Engineer: The target is the PucR C-terminal helix-turn-helix domain-containing protein from Eubacteriales.

Target sequence: MDKNLLHTGISFIENDLNISKTSSYLFLHRNTLIYRLEKIKEILGLDIKTFKDAFIFYISIKSYFISKP

Starting antibody Fv: VH: QVQLVESGGGVVQPGRSLRLSCAASGFTFSDYAMHWVRQAPGKGLEWVAVMEGDDHPSDYVDSVKGRFTISRDNSKNTLYLQMNRLRAEDTAVYYCARDNGPLSETYSDNDTFGLDVWGQGTTVTVSS VL: DIQMTQSPSSLSASVGDRVTITCRASQGSKKFFGWYQQKPGKAPKRLIYAASKLDSGVPSRFSGSGSGTEFTLTISSVQPEDFVTYYCLQKIDGPGTFGGGTKVEIK

Structure prediction before any mutation:
């Protein structure tokens, strides 16, 4: 998965699942942010607008970095 | 009813400035991203600029960056385009348009986007 | 930057013909894709949003399809008022991108 998508997903979660806050933080247009969130859903099957899928996404990324030798 | 009305066009010499206005009515203006789109005589549509919320950066087509400034006054329901250092290639009909996706903190799977309301246009002619 | 290629640039048709117009995009999503009609001397009018959904008041002879990088507008039976210009638009990134336009002319 594209590193920009991973960064976008993490940033969205860390900005309280808030489109306006996240798009402003990343200097992205709202449509660009929404497009990236739709791509995450397409690639991973996770709709990170929802808490359950955001939690899975966040833990999976953090677990990957922790388990890295 | 939802309406956009542009004004401020005219004939000017190269290097001069113009300020376009777009008066909005019939909807909550501050809830929507707004765009300027232009069309040179006999040519296609070209997106020029977008203004989302007051706290988001605006953006422009490369050919106008540094010369044009988009702004909005939500208290007057008006969108503006300040056009400085005008060139002959800026000659066009300028339309303002509303993005139908309201500005909000969240979005739903049912939200869609596009330019659903257009003004009648105002003509800018840059010639010596 | 999203690249948008609209084809053909013009076509000729008779009343009643089926007409198909295509836009190819370097990246895309149906959520952000639309088709617009422009009559001479008038502002554009949206026909299709979300790639396939008809805007209010648009005749059912218009339809849209596609996803990803290829989108089509179809007019199932062209009427006299349809001999005008059509544009696609996708606004995902930076400067929004219109297709170059397709002029539909009477044969």
């Amino acid at each position: 998965m594209d590193k920009n998508l991973l960064h976008t997903g993490i940033s969205f979660i860390e900005n309280d699942l808030n489109i306006s806050k996240t798009s402003s933080y990343l200097f992205l247009h709202r449509n660009t942010l929404i497009y990236r969130l739709e791509k995450i859903k397409e690639i991973l099957g996770l709709d990170i607008k929802t808490f359950k899928d955001a939690f899975i996404f966040y833990i999976s990324i953090k677990s990957y970095f922790i388990s890295k030798p | 009813q939802v309406q956009l009305v542009e004004s401020g066009g005219g004939v000017v010499q190269p290097g001069r400035s113009l300020r376009l206005s777009c008066a909005a009515s019939g909807f909550t203006f501050s809830d929507y991203a707004m765009h300027w789109v232009r069309q040179a005589p006999g040519k296609g549509l070209e997106w020029v600029a977008v203004m989302e919320g007051d706290d988001h950066p605006s953006d422009y087509v490369d050919s106008v960056k540094g010369r044009f400034t988009i702004s909005r006054d939500n208290s007057k329901n008006t969108l503006y385009l300040q056009m400085n250092r005008l060139r002959a290639e800026d000659t066009a009909v300028y339309y303002c348009a509303r993005d139908n996706g309201p500005l909000s903190e969240t979005y739903s799977d049912n939200d869609t986007f596009g330019l659903d309301v257009w003004g009648q246009g105002t003509t800018v002619t840059v010639s010596s | 930057d999203i690249q948008m290629t609209q084809s053909p640039s013009s076509l000729s048709a008779s009343v009643g013909d089926r007409v198909t117009i295509t836009c190819r995009a370097s990246q895309g999503s149906k959520k952000f894709f639309g088709w617009y009609q422009q009559k001479p001397g008038k502002a554009p009018k949206r026909l299709i949003y979300a790639a396939s959904k008809l805007d209010s008041g648009v005749p059912s002879r218009f339809s849209g399809s596609g996803s990803g990088t290829e989108f089509t507008l179809t007019i199932s039976s062209v009427q006299p008022e349809d001999f005008v210009t059509y544009y696609c638009l996708q606004k995902i990134d930076g400067p929004g991108t219109f297709g170059g336009g397709t002029k539909v002319e009477i044969k």

All structures and outcomes here are computed predictions, not measurements.

With each chain numbered sequentially, the first variant combines heavy-chain p.Gly101Glu and light-chain p.Gln27Val. The glycine, in CDR-H3, has no steady target contact, and the glutamine, in CDR-L1, grazes target Tyr35. Is predicted binding weaker or stronger?

Analyst: Weaker. The valine rests against target Tyr35, while the glutamate finds no steady partner. Among other shifts, heavy-chain Asp111 gains a salt bridge to target Arg30, and CDR-H2 loses hydrogen bonds to target Ser23 and Ser24. Neither replacement can be blamed alone.

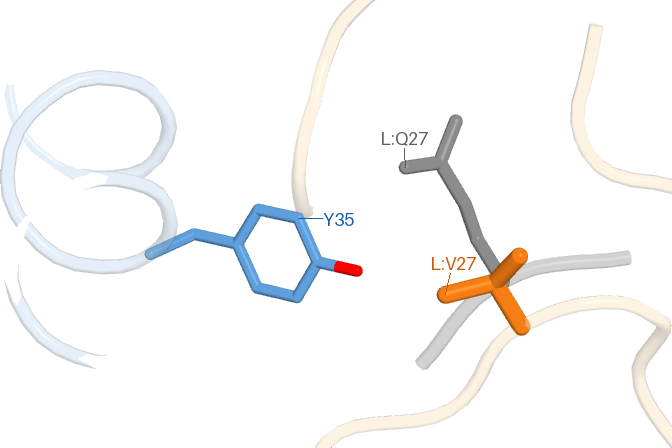
Light-chain p.Gln27Val beside target Tyr35, with the old side chain gray, the new one orange and target residues blue. Here and below, any dashes link polar atoms that lie close in one sampled model; only those that persist from model to model count as bonds in the text.

Engineer: Light-chain Phe32 lies against target Asn31, Ile34 and Tyr35, while light-chain Ile92 touches that tyrosine and makes backbone hydrogen bonds to target Thr32. Would p.Phe32Tyr with p.Ile92Tyr give me a better binder?

Analyst: No, a far worse one is predicted. The antibody cannot be placed with confidence, so its new contacts are unknown. Two larger side chains may crowd this target helix.

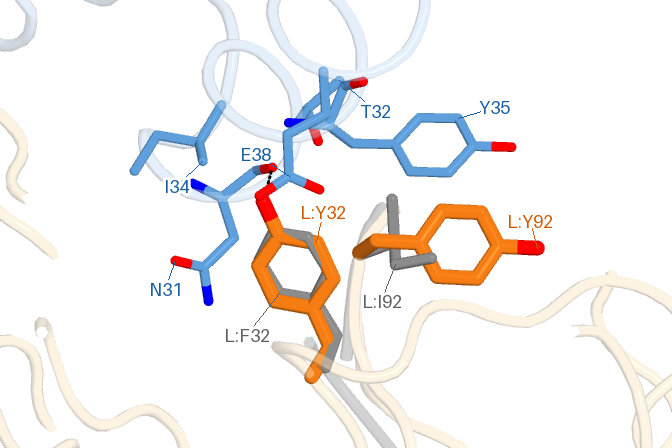
Light-chain p.Phe32Tyr and p.Ile92Tyr with target Asn31, Thr32, Ile34, Tyr35 and Glu38.

Engineer: Light-chain p.Phe32Asp alone swaps that same ring for a short acid. Is it a downgrade from the parent?

Analyst: Yes, a large predicted downgrade, with no reliable placement. Aspartate probably cannot cover the nonpolar surfaces of target Ile34 and Tyr35, and burying its charge would be costly.

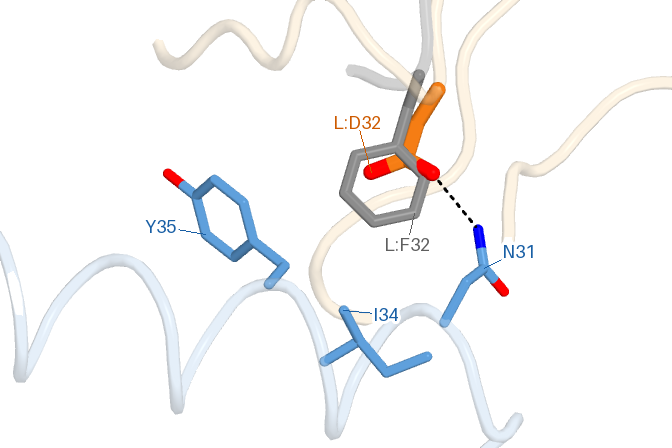
Light-chain p.Phe32Asp with target Asn31, Ile34 and Tyr35.

Engineer: Heavy-chain Asp109, in CDR-H3, forms salt bridges with target Lys41 and Lys49 but also sits near the target's acidic Glu38 and Asp47. Evaluate p.Asp109Asn: better, worse or equivalent?

Analyst: Worse, by prediction, and the binding geometry becomes uncertain. Asparagine keeps the size but drops the charge, suggesting that attraction to the lysines outweighs repulsion from the acids.

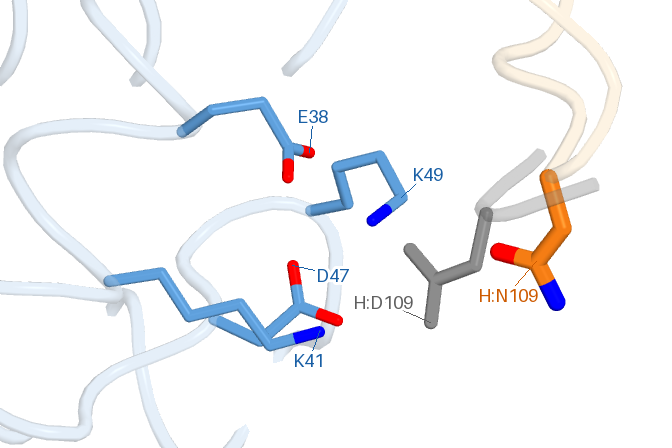
Heavy-chain p.Asp109Asn, laid onto the parent's pose, with target Glu38, Lys41, Asp47 and Lys49.

Engineer: Heavy-chain Leu103, in CDR-H3, leans on target Arg30. Choose one label for p.Leu103Gly: beneficial, detrimental or neutral.

Analyst: Detrimental in the prediction, which settles on no dependable arrangement. Glycine presumably gives up the packing against the arginine and may loosen the loop.

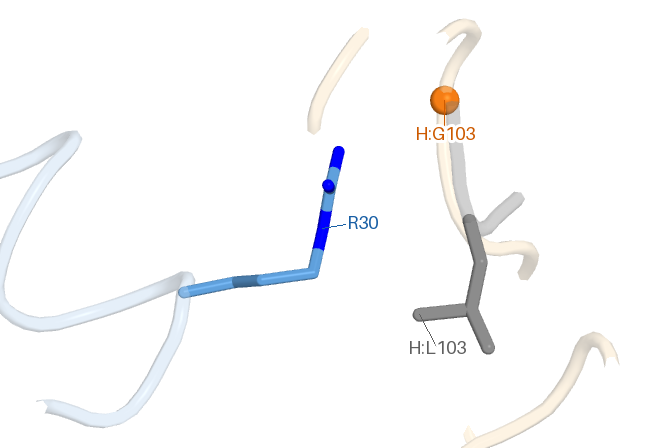
Heavy-chain p.Leu103Gly beside target Arg30.

Engineer: Next come heavy-chain p.Gly101Glu and p.Tyr107Glu together. The glycine has no steady partner, but the tyrosine contacts target Ile19, Ile34 and Lys49 and hydrogen-bonds to target Glu38. Weaker or stronger?

Analyst: Weaker binding is expected, with no trustworthy contacts to read. Losing the ring and putting an acid near target Glu38 could both hurt, though this pair does not separate the replacements.

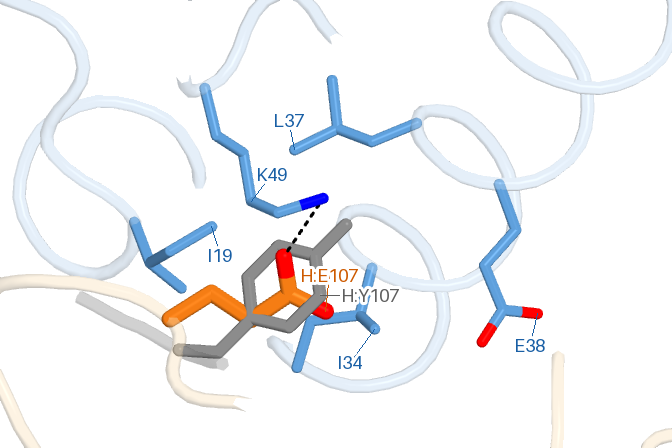
Heavy-chain p.Tyr107Glu with target Ile19, Ile34, Leu37, Glu38 and Lys49.

Engineer: Heavy-chain Ser104, in CDR-H3, makes backbone hydrogen bonds to target Ser20 and Arg30. Would ordering p.Ser104Phe give me a better binder?

Analyst: No, a worse one, as modelled. The bond to target Ser20 stays and the one to Arg30 goes. Heavy-chain Glu52 gains a salt bridge to that arginine, and light-chain Gln27 a hydrogen bond to target Tyr35, but the bulky ring may disturb the loop's fit.

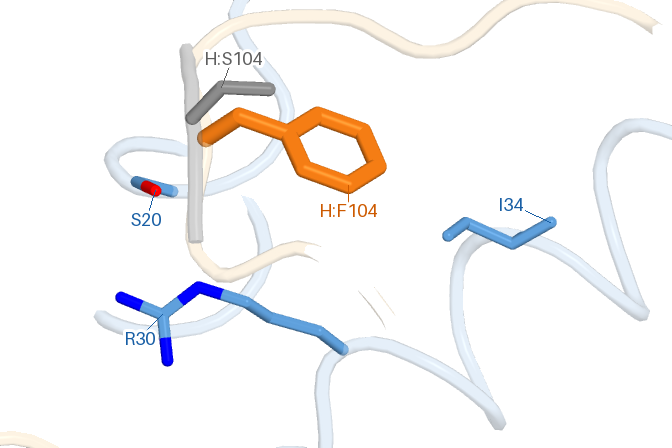
Heavy-chain p.Ser104Phe with target Ser20, Arg30 and Ile34.

Engineer: Heavy-chain p.Asp109Leu puts a hydrophobic group where the acid bridges target Lys41 and Lys49. Should I consider it a downgrade?

Analyst: Yes, a predicted downgrade, and the docking is uncertain. Leucine cannot pair with either lysine and probably suits this charged patch poorly.

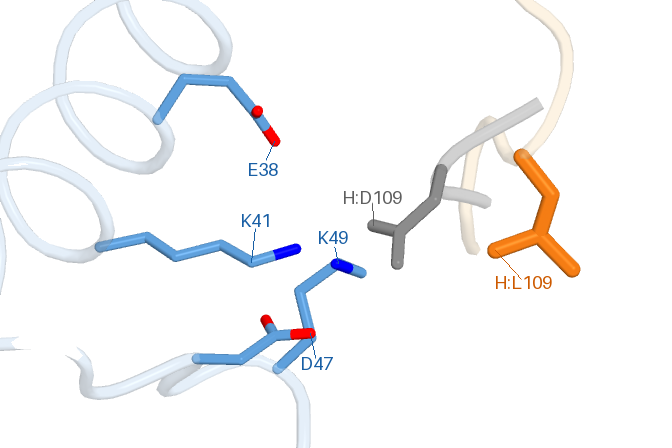
Heavy-chain p.Asp109Leu, laid onto the parent's pose, with target Glu38, Lys41, Asp47 and Lys49.

Engineer: Evaluate heavy-chain p.Asp109Gly with p.Phe113Met. The aspartate pairs with those target lysines, and the phenylalanine, also in CDR-H3, covers target Asn31 and Ile34. Better, worse or equivalent?

Analyst: Far worse, computationally, with no convincing placement. Losing both the charge and a flat packing surface may be responsible, but the methionine's own share is unknown.

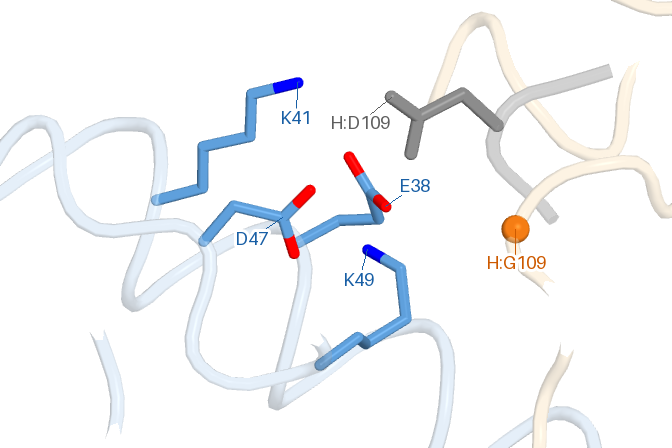
Heavy-chain p.Asp109Gly with target Glu38, Lys41, Asp47 and Lys49.

Engineer: Heavy-chain Asp59, in CDR-H2, touches and hydrogen-bonds to target His29. Is p.Asp59Tyr beneficial, detrimental or neutral?

Analyst: Beneficial by prediction, so this variant becomes the parent. The tyrosine packs against target His29, heavy-chain Glu52 now hydrogen-bonds to that histidine, and heavy-chain Tyr107 reaches target Leu37. CDR-H2 loses its packing against target Arg30 and its hydrogen bonds to target Ser23 and Ser24. A broad ring beside the histidine, with a neighbour supplying the polar bond, plausibly outweighs those losses.

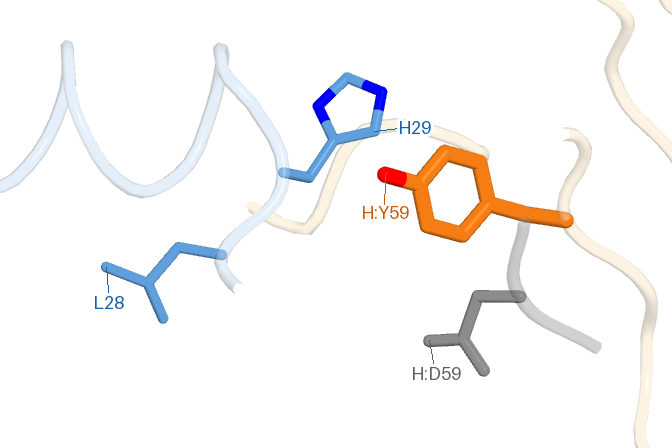
Heavy-chain p.Asp59Tyr with target Leu28 and His29.

Engineer: On this parent, heavy-chain p.Gly101Glu comes alone, at a glycine still without steady target contact. Weaker or stronger?

Analyst: Weaker predicted binding, although the glutamate now touches target Arg30 and Asn31. The added contacts do not explain that. The loop may need glycine's small size or backbone freedom.

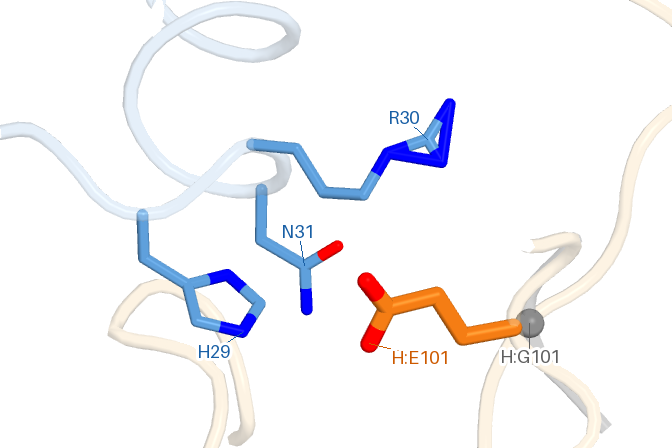
Heavy-chain p.Gly101Glu with target His29, Arg30 and Asn31.

Engineer: Heavy-chain p.Asp109His replaces the partner of target Lys41 and Lys49 with an imidazole ring. Would that give me a better binder?

Analyst: No, a much worse one is expected, and its position on the target is unresolved. Histidine, like asparagine, leucine and glycine, lacks the negative charge those lysines appear to need.

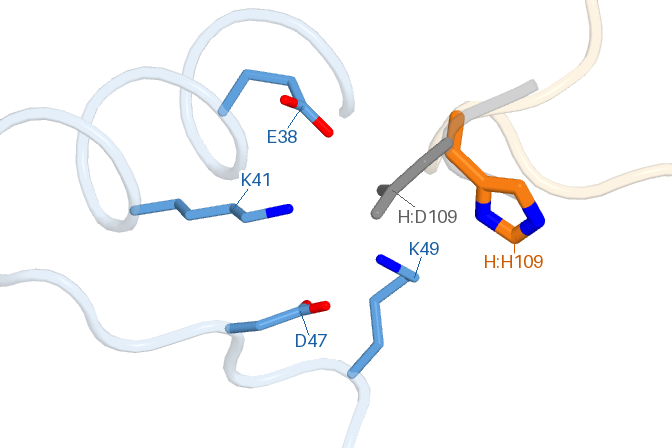
Heavy-chain p.Asp109His, laid onto the parent's pose, with target Glu38, Lys41, Asp47 and Lys49.

Engineer: Heavy-chain Pro102, in CDR-H3, makes a backbone hydrogen bond to target Arg30. Does p.Pro102Val count as a downgrade?

Analyst: Yes, a large one in the prediction. Valine keeps no steady target contact, though light-chain Lys31 gains one with target Ile34. Proline's rigidity probably holds the backbone in position for its bond.

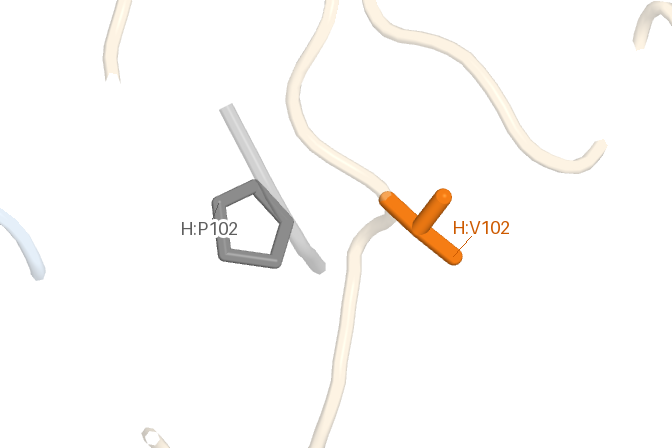
Heavy-chain p.Pro102Val, with no target residue near enough to be drawn.

Engineer: Heavy-chain Tyr107 contacts target Ile19, Ile34, Leu37 and Lys49 and hydrogen-bonds to target Glu38. Light-chain Phe32 covers target Asn31, Ile34 and Tyr35. Evaluate p.Tyr107Phe with p.Phe32Leu: better, worse or equivalent?

Analyst: Far worse, as computed, and the antibody shifts on the target. The leucine keeps its predecessor's partners, but the new phenylalanine has no steady contact. CDR-H3 loses backbone bonds to target Ile19 and Arg30, while CDR-H2 bonds to target Ser23 and Ser24. The tyrosine's hydroxyl may help anchor the loop, though the smaller leucine could also cause the shift.

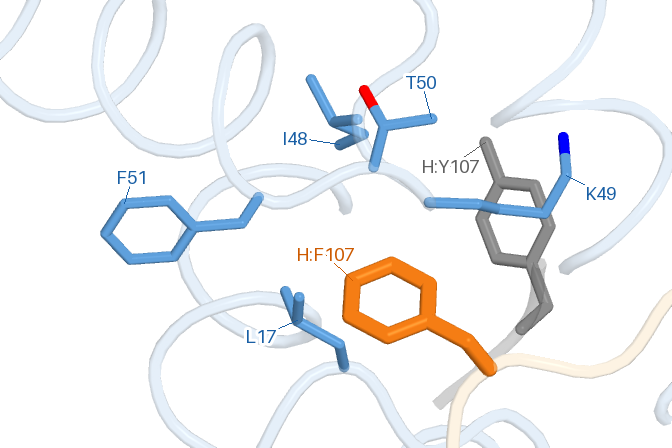
Heavy-chain p.Tyr107Phe, with the parent laid onto the new pose, near target Leu17, Ile48, Lys49, Thr50 and Phe51.

Engineer: Heavy-chain Leu103 now only brushes target Arg30, and light-chain Gly94, in CDR-L3, grazes target His29 and Asn31. Choose a label for p.Leu103Tyr with p.Gly94Arg: beneficial, detrimental or neutral.

Analyst: Strongly detrimental by prediction, with no reliable arrangement of the complex. Both add bulk, and either site may lack room despite its light contact.

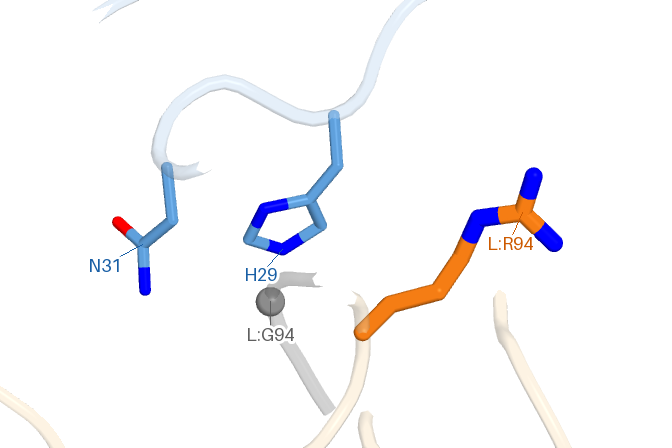
Light-chain p.Gly94Arg with target His29 and Asn31.

Engineer: Heavy-chain Ser104 keeps a backbone bond to target Arg30, while light-chain Asp93 skims target His29 and Thr32. Weaker or stronger with p.Ser104Tyr and p.Asp93Tyr?

Analyst: Much weaker, as modelled. The backbone bond survives and light-chain Tyr93 settles against target Thr32, so the contacts offer no explanation. The result fits a dislike of rings at heavy-chain position 104, without isolating it.

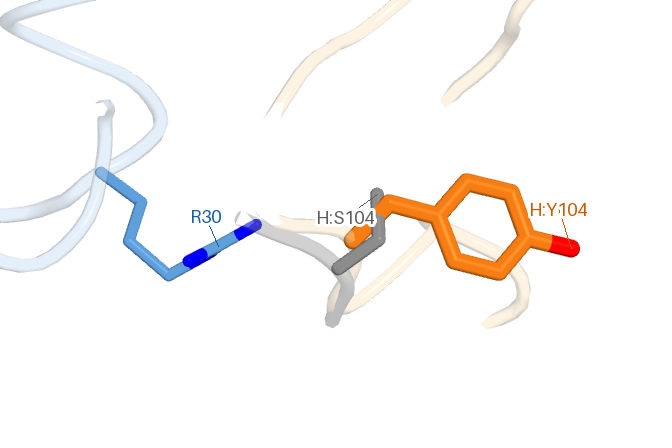
Heavy-chain p.Ser104Tyr beside target Arg30.

Engineer: Heavy-chain Glu105, in CDR-H3, hydrogen-bonds to target Asn18 and pairs backbone to backbone with target Ile19. Light-chain Gln27 grazes target Tyr35. Would ordering p.Glu105Asp with p.Gln27Val give me a better binder?

Analyst: Yes, a better one is predicted, and both replacements join the parent. The aspartate keeps the backbone pairing, rests against target Asn18 and gains a hydrogen bond to target Ser20. The valine hardly reaches target Tyr35. A shorter acid may fit more snugly here, but neither replacement can be credited alone.

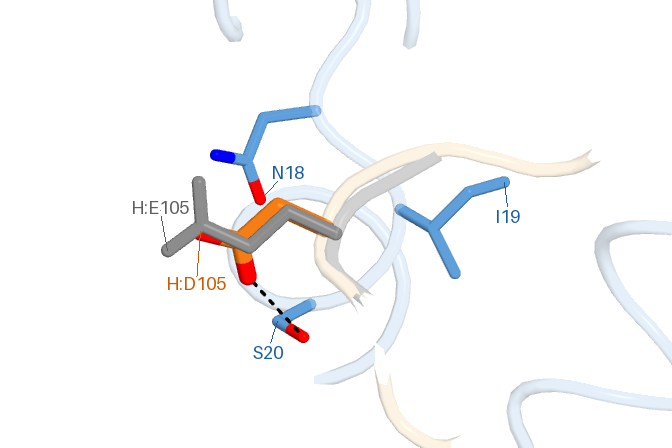
Heavy-chain p.Glu105Asp with target Asn18, Ile19 and Ser20.

Engineer: Next door, heavy-chain Thr106 lightly touches target Ile19 and Arg30. Should p.Thr106Met be considered a downgrade from the parent?

Analyst: Yes, a large predicted downgrade. Methionine only skims target Leu17 and Ile19. Heavy-chain Tyr107 gains a hydrogen bond to target Glu38, and light-chain Val27 packs against target Tyr35. However, heavy-chain Asp109 loses its bridge to target Lys41, and heavy-chain Phe113 leaves target Asn31 and Ile34. The longer side chain probably displaces other parts of CDR-H3.

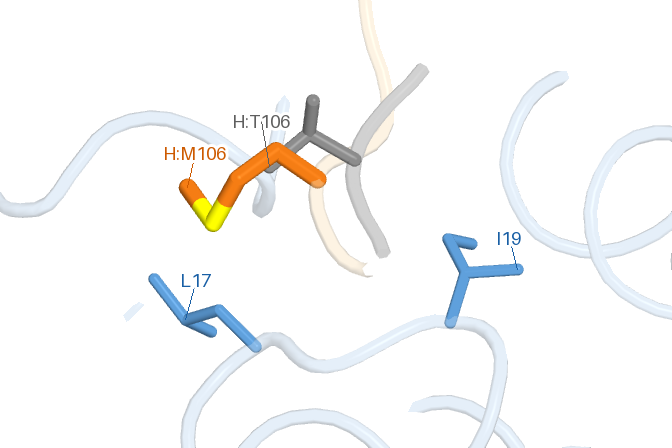
Heavy-chain p.Thr106Met with target Leu17 and Ile19.

Engineer: Which design is best overall?

Analyst: The one carrying heavy-chain p.Asp59Tyr and p.Glu105Asp with light-chain p.Gln27Val. It is predicted to bind far better than the starting antibody, with moderate confidence in the modelled interface.

Its sequence: VH: QVQLVESGGGVVQPGRSLRLSCAASGFTFSDYAMHWVRQAPGKGLEWVAVMEGDDHPSYYVDSVKGRFTISRDNSKNTLYLQMNRLRAEDTAVYYCARDNGPLSDTYSDNDTFGLDVWGQGTTVTVSS VL: DIQMTQSPSSLSASVGDRVTITCRASVGSKKFFGWYQQKPGKAPKRLIYAASKLDSGVPSRFSGSGSGTEFTLTISSVQPEDFVTYYCLQKIDGPGTFGGGTKVEIK

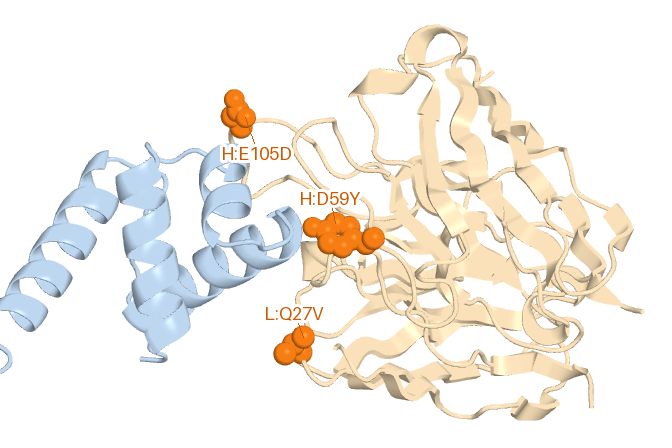
The whole final complex, with the target pale blue, the binder pale orange and side chains that differ from the start as orange spheres.

Engineer: What does this target want from a binder?

Analyst: The predictions favor aromatic cover for the target helix bearing Asn31, Ile34, Tyr35 and Leu37, supplied by light-chain Phe32 and heavy-chain Tyr107 and Phe113. They favor a negative charge at heavy-chain position 109, facing target Lys41 and Lys49, and tyrosine at heavy-chain position 59 against target His29, with heavy-chain Glu52 providing the hydrogen bond. A short acid at heavy-chain position 105 also appears suitable, though that evidence is shared with light-chain Val27.

The best model keeps backbone hydrogen bonds from CDR-H3 to target Ile19 and Arg30, and from light-chain Lys91 and Ile92 to target Asn31 and Thr32. Light-chain Lys31 adds a salt bridge to target Glu38.

The predictions argue against neutralizing heavy-chain Asp109, putting an acid at light-chain position 32 or trimming heavy-chain Leu103 to glycine. They also favor keeping heavy-chain Gly101, Pro102, Ser104 and Thr106, probably because these small or rigid residues shape the loop that presents the main contacts.